Q: The target is NADH-quinone oxidoreductase subunit F from Eubacteriales, possibly a single domain of it: MVINVCIGSACHLKGSYDIIKIFEKLIEENKLSEKLSVKASFCLGNCVGAVSVKFDDKVYSVQPDTANEFFESVVREKVC

The starting nanobody, numbered sequentially rather than by an antibody scheme, is: QVKLQESGGGLVQPGGSLRLSCASSVPVYTIEAMGWYRQAPGKQRELVAGIERHGRLTYADSVKGRFTISRDDAKNTVFLQMNSLTTEDTAVYYCNAWYEAHHLLNEYWGQGTQVTVSS

Computed backbone of the complex, before any changes:
């Protein structure tokens, strides 16, 4: 499965790099490297307020300080 | 370590054209996302155009129809063709790349090239 993180202008300013690094760390810590990867995209839609993240054909708004909660509540539930 | 080197900036009159180049130290077909940002004095850096590995193109609304991003795998270079330039296009233009190695996605920047549009 793939987590796509928006890196367009607004999303880049709101912390796309930090969110990518948080997800990569969580993937490694949970030993999910064979099931999950992180990718970057310039356009995912909905770049208002926070960083757009696409997972399982749905788009979410994520901030660096909520990225862990998103991973635990949405991503892990679909992979495990 | 990915190294990016911009070239092609300079001074041009309104209505003129420039072609920016970004040479990469790794094959450009292996880069996940590559693009051009610009920053004018007193403004935030903004995405101008992007090209993803699978070929998706993205343009800022302010440059659609005037600018074209392209990738030349043989030259290992990404280009930005800028036509119908206006003074609002004056900025430092930065090449940007997101490259994956060892399951880690990292961001890289060039040093920037100045584009000045003036009468």
């Amino acid at each position: 499965m793939v987590i796509n993180v928006c890196i367009g202008s607004a999303c880049h300013l709101k912390g796309s790099y930090d969110i990518i690094k948080i997800f990569e760390k969580l993937i490694e810590e949970n030993k999910l490297s064979e099931k999950l990867s992180v990718k970057a995209s310039f356009c995912l839609g909905n770049c208002v307020g926070a960083v757009s993240v696409k997972f399982d054909d749905k788009v979410y708004s994520v901030q660096p300080d909520t990225a862990n909660e998103f991973f635990e509540s949405v991503v892990r539930e679909k992979v495990c | 370590q990915v190294k990016l080197q911009e070239s092609g900036g300079g001074l041009v009159q309104p209505g003129g054209s420039l072609r920016l180049s970004c040479a990469s130290s790794v094959p450009v077909y292996t880069i996940e996302a590559m693009g051009w940002y610009r920053q004018a004095p007193g403004k935030q850096r903004e995405l101008v155009a992007g090209i993803e590995r699978h070929g998706r193109l993205t343009y800022a609304d302010s440059v659609k129809g005037r600018f074209t991003i392209s990738r030349d795998d043989a030259k290992n270079t990404v280009f930005l063709q800028m036509n119908s330039l206006t003074t609002e296009d004056t900025a430092v233009y930065y090449c940007n790349a997101w490259y994956e190695a060892h399951h880690l996605l990292n961001e890289y920047w060039g040093q920037g090239t100045q584009v000045t549009v003036s009468s």

A: All structures and binding effects here come from assessing computer-modelled interfaces, not from measurement.

Q: The binder's Gly35, in CDR1, grazes target Phe42. Will the target be bound less tightly after changing glycine 35 to aspartate?

A: Yes, far less tightly, by prediction. No reliable pose emerges, perhaps because a charged side chain is crowded against the nonpolar ring.

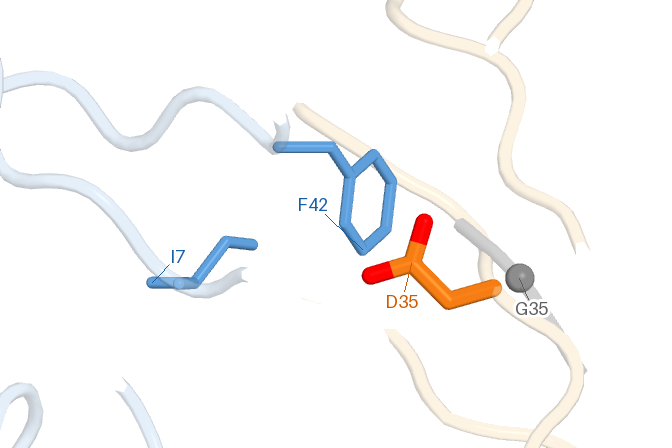
Glycine 35 to aspartate, overlaid on the baseline pose near target Ile7 and Phe42, with the old residue gray, the new orange and the target's residues blue. Here and below, any dashes link polar atoms that lie close in one sampled model; the text follows the consensus of the predictions, so the two can differ.

Q: Trp98, in CDR3, rests against target Ile7, Tyr17, Ile20 and Ala40. Does the tryptophan 98 to phenylalanine design outperform the baseline at binding?

A: No, they are predicted to perform alike, so Trp98 stays. Phenylalanine reaches the same residues, and binder Asn106 and Glu107 gain hydrogen bonds to Tyr17. A smaller ring apparently suffices.

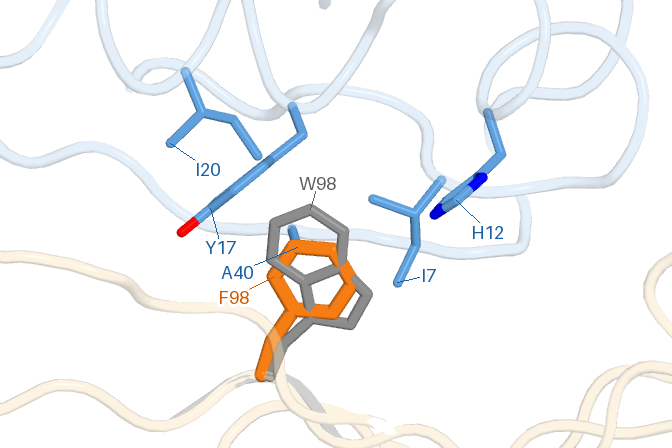
Tryptophan 98 to phenylalanine, with target Ile7, His12, Tyr17, Ile20 and Ala40.

Q: Ile51, in CDR2, only brushes target Phe42. Changing isoleucine 51 to valine would impair recognition. True?

A: Not true; predicted recognition stays steady. Valine is just as marginal a contact, so the lost carbon probably matters little.

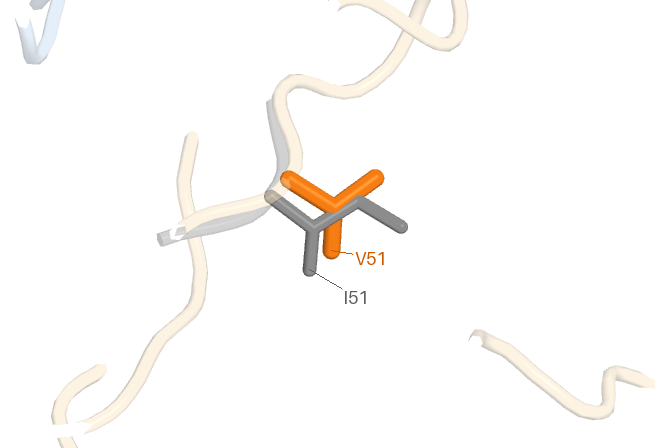
Isoleucine 51 to valine, with no target residue near enough to draw.

Q: Leu105, in CDR3, lies against target Ile20, Lys39 and Ala40, and its backbone hydrogen-bonds to Lys21 and Glu24. Which way does leucine 105 to isoleucine shift affinity?

A: Neither way; predicted affinity is about unchanged. Isoleucine keeps the backbone bonds and Lys39 but loses Ile20 and Ala40. Binder Trp98 now touches target His12 and binder Asn106 bonds to Tyr17, which may compensate.

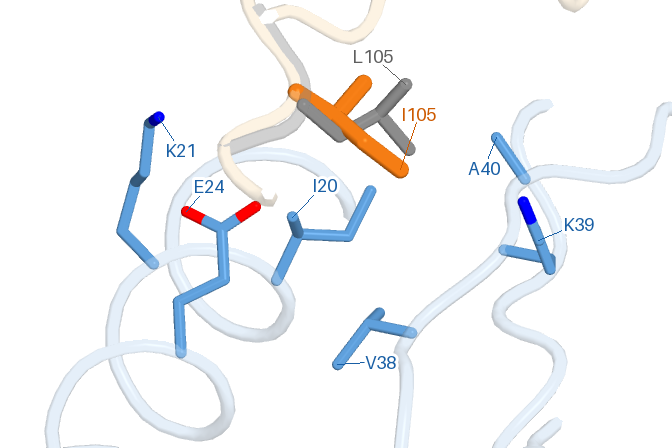
Leucine 105 to isoleucine, with target Ile20, Lys21, Glu24, Lys39 and Ala40.

Q: Arg56, in CDR2, hydrogen-bonds to target Ser41 and the Cys43 backbone. Does arginine 56 to threonine reduce affinity?

A: No, modelled affinity seems steady. Threonine makes no lasting target contact, suggesting that arginine's bonds add little.

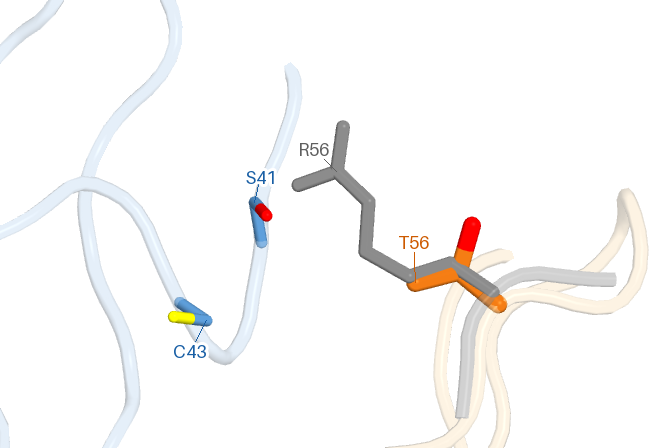
Arginine 56 to threonine, with target Ser41 and Cys43.

Q: Gly50, in CDR2, lightly touches target Phe42. Does glycine 50 to asparagine give the target a stronger partner than the baseline?

A: No, a weaker one is predicted, with no dependable pose. The ring may need the space that glycine leaves.

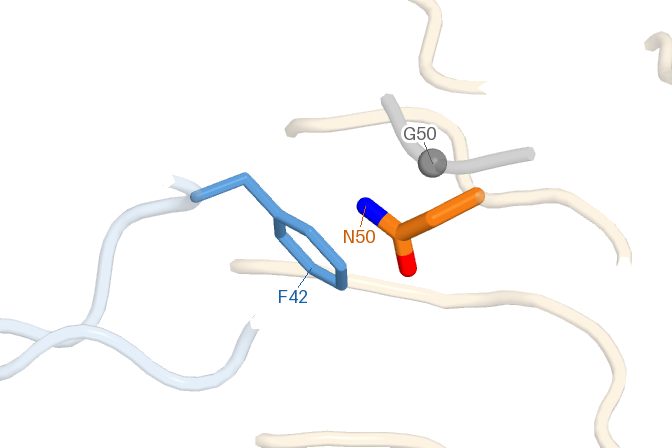
Glycine 50 to asparagine, with target Phe42.

Q: The baseline still has Arg56 bonding to target Ser41 and Cys43. Will binding be less tight after arginine 56 to asparagine?

A: No, it is computed to be about equally tight. Asparagine can form hydrogen bonds but holds none to the target, probably being too short.

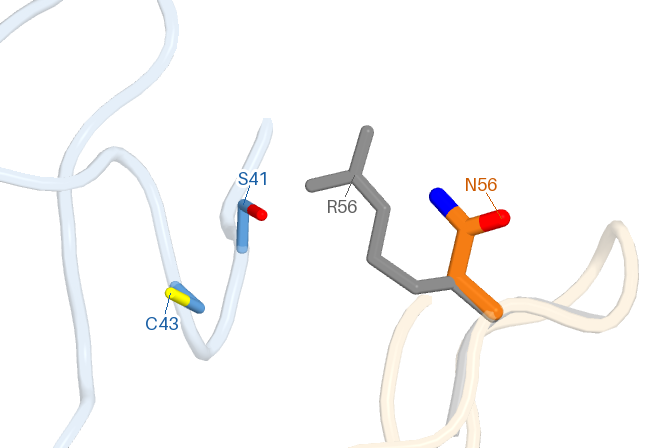
Arginine 56 to asparagine, with target Ser41 and Cys43.

Q: At the binder's Gly50, bordering target Phe42, does glycine 50 to arginine outperform the baseline?

A: No, it is predicted to underperform badly. The complex cannot be modelled with confidence, plausibly because the long, charged side chain has nowhere to fit.

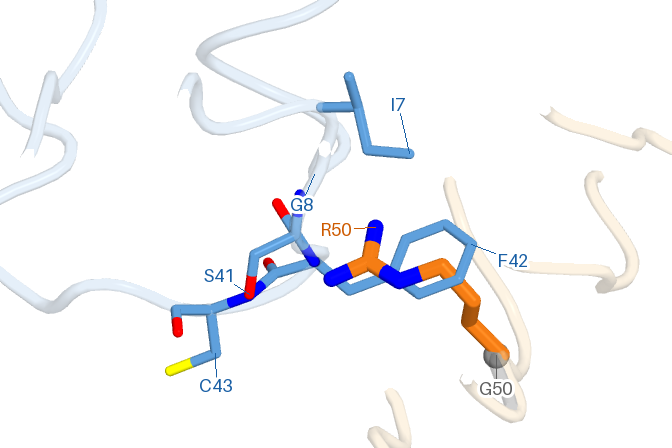
Glycine 50 to arginine, overlaid on the baseline pose, with target Ile7, Gly8, Ser41, Phe42 and Cys43.

Q: At that same light contact with Phe42, glycine 50 to valine would impair recognition. True?

A: True, predicted recognition is severely impaired, and the pose is again uncertain. Polar, charged and nonpolar replacements all lose ground, which points to size, or a need for glycine's backbone flexibility.

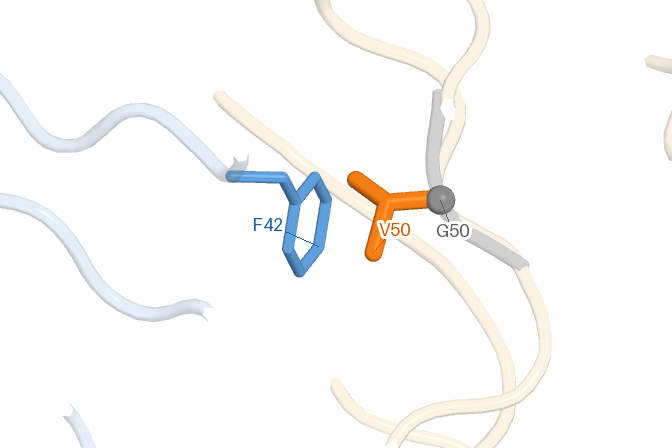
Glycine 50 to valine, overlaid on the baseline pose, with target Phe42.

Q: Which way does affinity move with arginine 56 to proline, replacing the side chain that bonds to target Ser41 and Cys43?

A: Neither way, by prediction. Proline has no stable target contact, while binder Glu52 gains packing against Phe42. The loop seems to tolerate even a constrained backbone here.

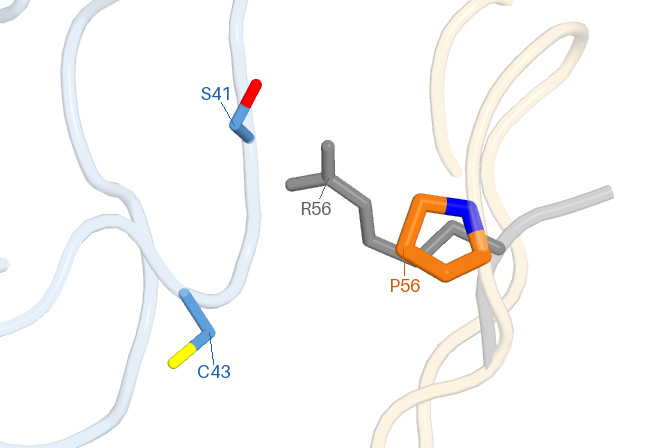
Arginine 56 to proline, with target Ser41 and Cys43.

Q: The binder's Ile51 scarcely meets target Phe42. Does isoleucine 51 to arginine reduce affinity?

A: No, computed affinity seems steady. Arginine also hardly reaches Phe42, so this side chain probably points away from the interface.

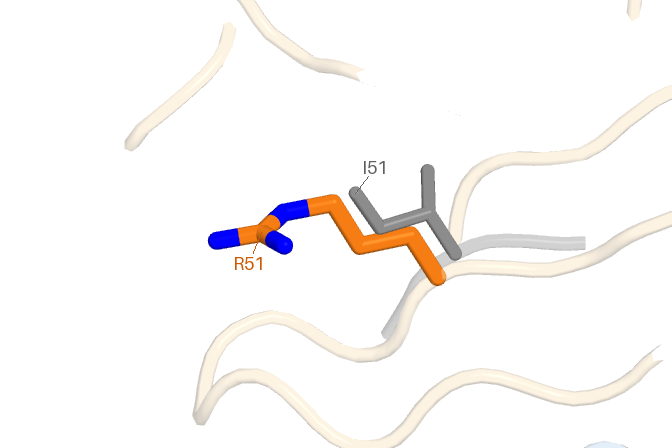
Isoleucine 51 to arginine, with no target residue near enough to draw.

Q: Does arginine 56 to glutamate, reversing the charge beside target Ser41 and Cys43, make a stronger partner?

A: No, an equivalent one is expected. Glutamate makes no persistent target contact, and charge appears unimportant here.

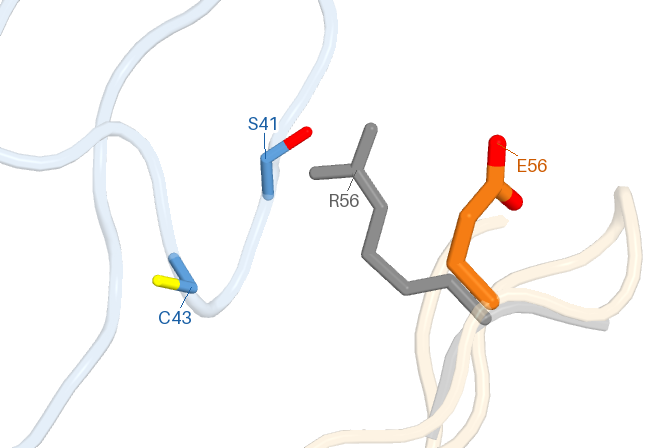
Arginine 56 to glutamate, with target Ser41 and Cys43.

Q: Glu52, in CDR2, packs against target Ser41 and hydrogen-bonds to it and to the Phe42 backbone. Will binding be less tight after glutamate 52 to phenylalanine?

A: Yes, much less tight in the prediction, with no trustworthy pose. A phenyl ring cannot supply those hydrogen bonds and may also crowd the target's strand.

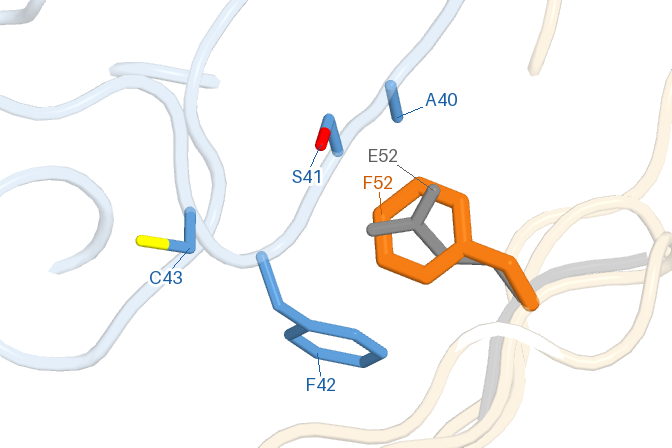
Glutamate 52 to phenylalanine, overlaid on the baseline pose, with target Ala40, Ser41, Phe42 and Cys43.

Q: The binder's Leu105 still contacts target Ile20, Lys39 and Ala40, with backbone bonds to Lys21 and Glu24. Does leucine 105 to glutamate outperform the baseline?

A: No, it is predicted to underperform, and its placement is unresolved. Since isoleucine is tolerated, the likely trouble is a negative charge on a largely nonpolar patch near target Glu24.

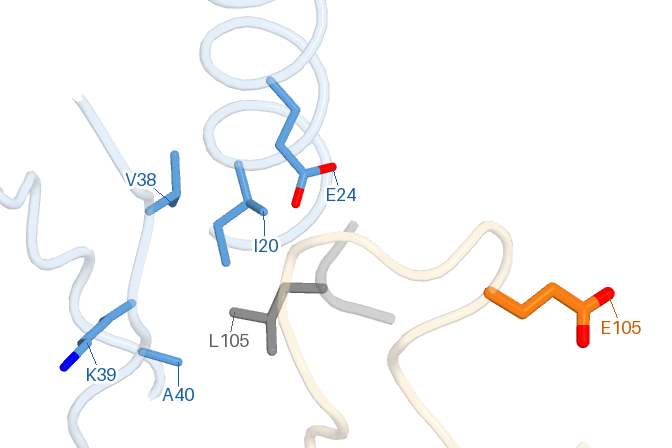
Leucine 105 to glutamate, overlaid on the baseline pose, with target Ile20, Glu24, Lys39 and Ala40.

Q: Ala33, in CDR1, sits against target Phe42. Changing alanine 33 to leucine would impair recognition. True?

A: Not true; predicted recognition improves, and this becomes the baseline. Leucine covers Ala40, Ser41 and Phe42, probably filling space that alanine leaves empty. Binder Glu52 gains packing against Phe42, while binder Tyr37 loses it and Leu105 leaves Ala40.

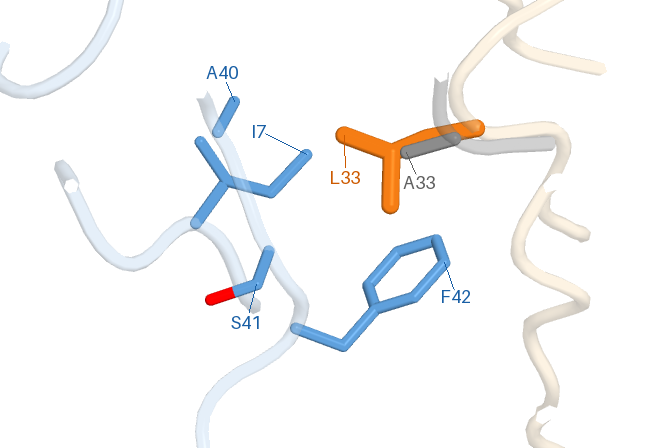
Alanine 33 to leucine, with target Ile7, Ala40, Ser41 and Phe42.

Q: With binder Leu33 spanning target Ala40, Ser41 and Phe42, which way does leucine 33 to isoleucine shift affinity?

A: Downward; predicted affinity drops, so leucine stays. Isoleucine trades Ser41 for Ile7. Binder Glu52 and Thr58 lose packing against Phe42 and Leu44 respectively, though Arg56 regains its bond to Cys43. Branching next to the backbone may suit this strand less well.

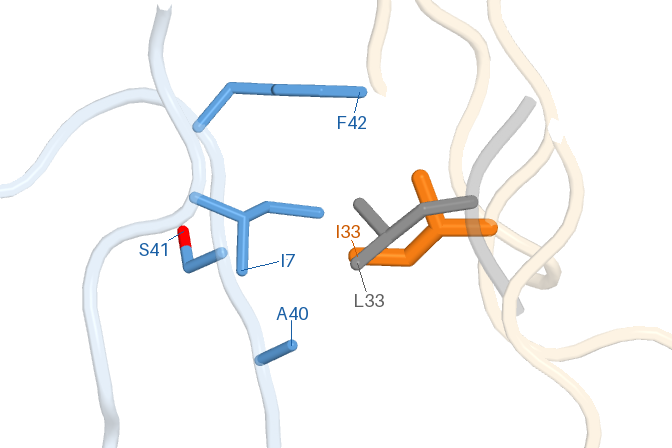
Leucine 33 to isoleucine, with target Ile7, Ala40, Ser41 and Phe42.

Q: In the Leu33 baseline, binder Trp98 touches target Ile7, Tyr17 and Ile20. Does tryptophan 98 to phenylalanine reduce affinity here?

A: No, modelled affinity increases, and the substitution joins the baseline. Phenylalanine keeps Ile7 and Tyr17 and swaps Ile20 for Leu13. Binder Leu105 moves from Lys39 to Ala40, and the Glu107 backbone bonds to Tyr17. This substitution is neutral with Ala33, so the smaller ring may fit better alongside the larger leucine.

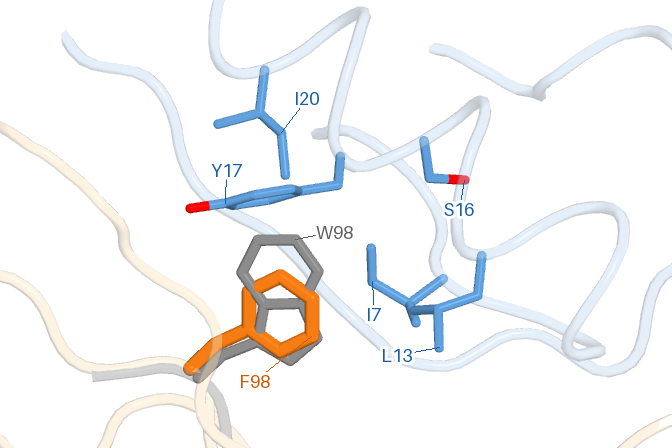
Tryptophan 98 to phenylalanine, with target Ile7, Leu13, Ser16, Tyr17 and Ile20.

Q: Glu107, in CDR3, lies against target Leu13 and Tyr17, with a backbone hydrogen bond to Tyr17. Does glutamate 107 to leucine make a stronger partner than the baseline?

A: Yes, a stronger one is predicted, and it is carried forward. Leucine keeps the same contacts, but a nonpolar side chain probably suits these hydrophobic neighbors better than a carboxylate. In the binder's framework, Tyr37 gains a bond to the Gly8 backbone and packing against Ser9, and the Leu47 backbone bonds to Ser9. The contacts of binder Glu52 with the Phe42 ring region and of Leu105 with Ala40 loosen, both losing their packing.

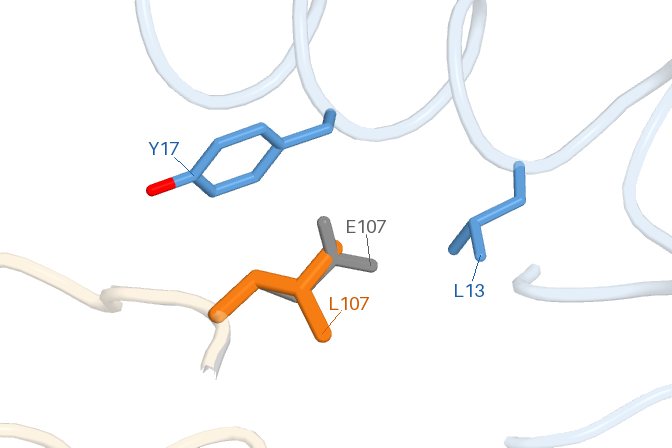
Glutamate 107 to leucine, with target Leu13 and Tyr17.

Q: Which design is best overall?

A: The one combining alanine 33 to leucine, tryptophan 98 to phenylalanine and glutamate 107 to leucine. It is predicted to bind far better than the start, with a confidently modelled interface: QVKLQESGGGLVQPGGSLRLSCASSVPVYTIELMGWYRQAPGKQRELVAGIERHGRLTYADSVKGRFTISRDDAKNTVFLQMNSLTTEDTAVYYCNAFYEAHHLLNLYWGQGTQVTVSS

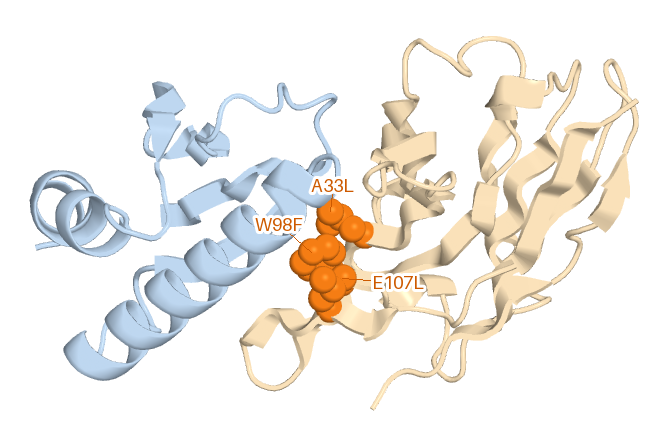
The final complex, with the target pale blue, the binder pale orange and the side chains that differ from the start as orange spheres.

Q: What does this target want from a binder?

A: The predictions favor well-fitted nonpolar side chains on two adjoining surfaces. Along the target's Ala40 to Phe42 strand, they prefer leucine at binder position 33 over alanine or isoleucine. Against target Ile7, Leu13 and Tyr17, they prefer leucine at 107 and, with Leu33 present, phenylalanine at 98. Position 105 takes leucine or isoleucine, its backbone bonding to target Lys21 and Glu24.

They also favor keeping Glu52, which bonds to the target's backbone at Phe42. Binder Tyr37, Arg45 and Leu47 hold the target's Gly8 to Ala10 stretch, and binder Glu100 forms a salt bridge with Lys39, though no substitution tests these. Positions 51 and 56 accept every replacement tried, without gain.

The changes to avoid, by prediction, are aspartate at 35, phenylalanine at 52, glutamate at 105, and asparagine, arginine or valine at 50. The two glycines, 35 and 50, hardly touch the target, yet the room they leave around its Phe42 appears to be part of the fit.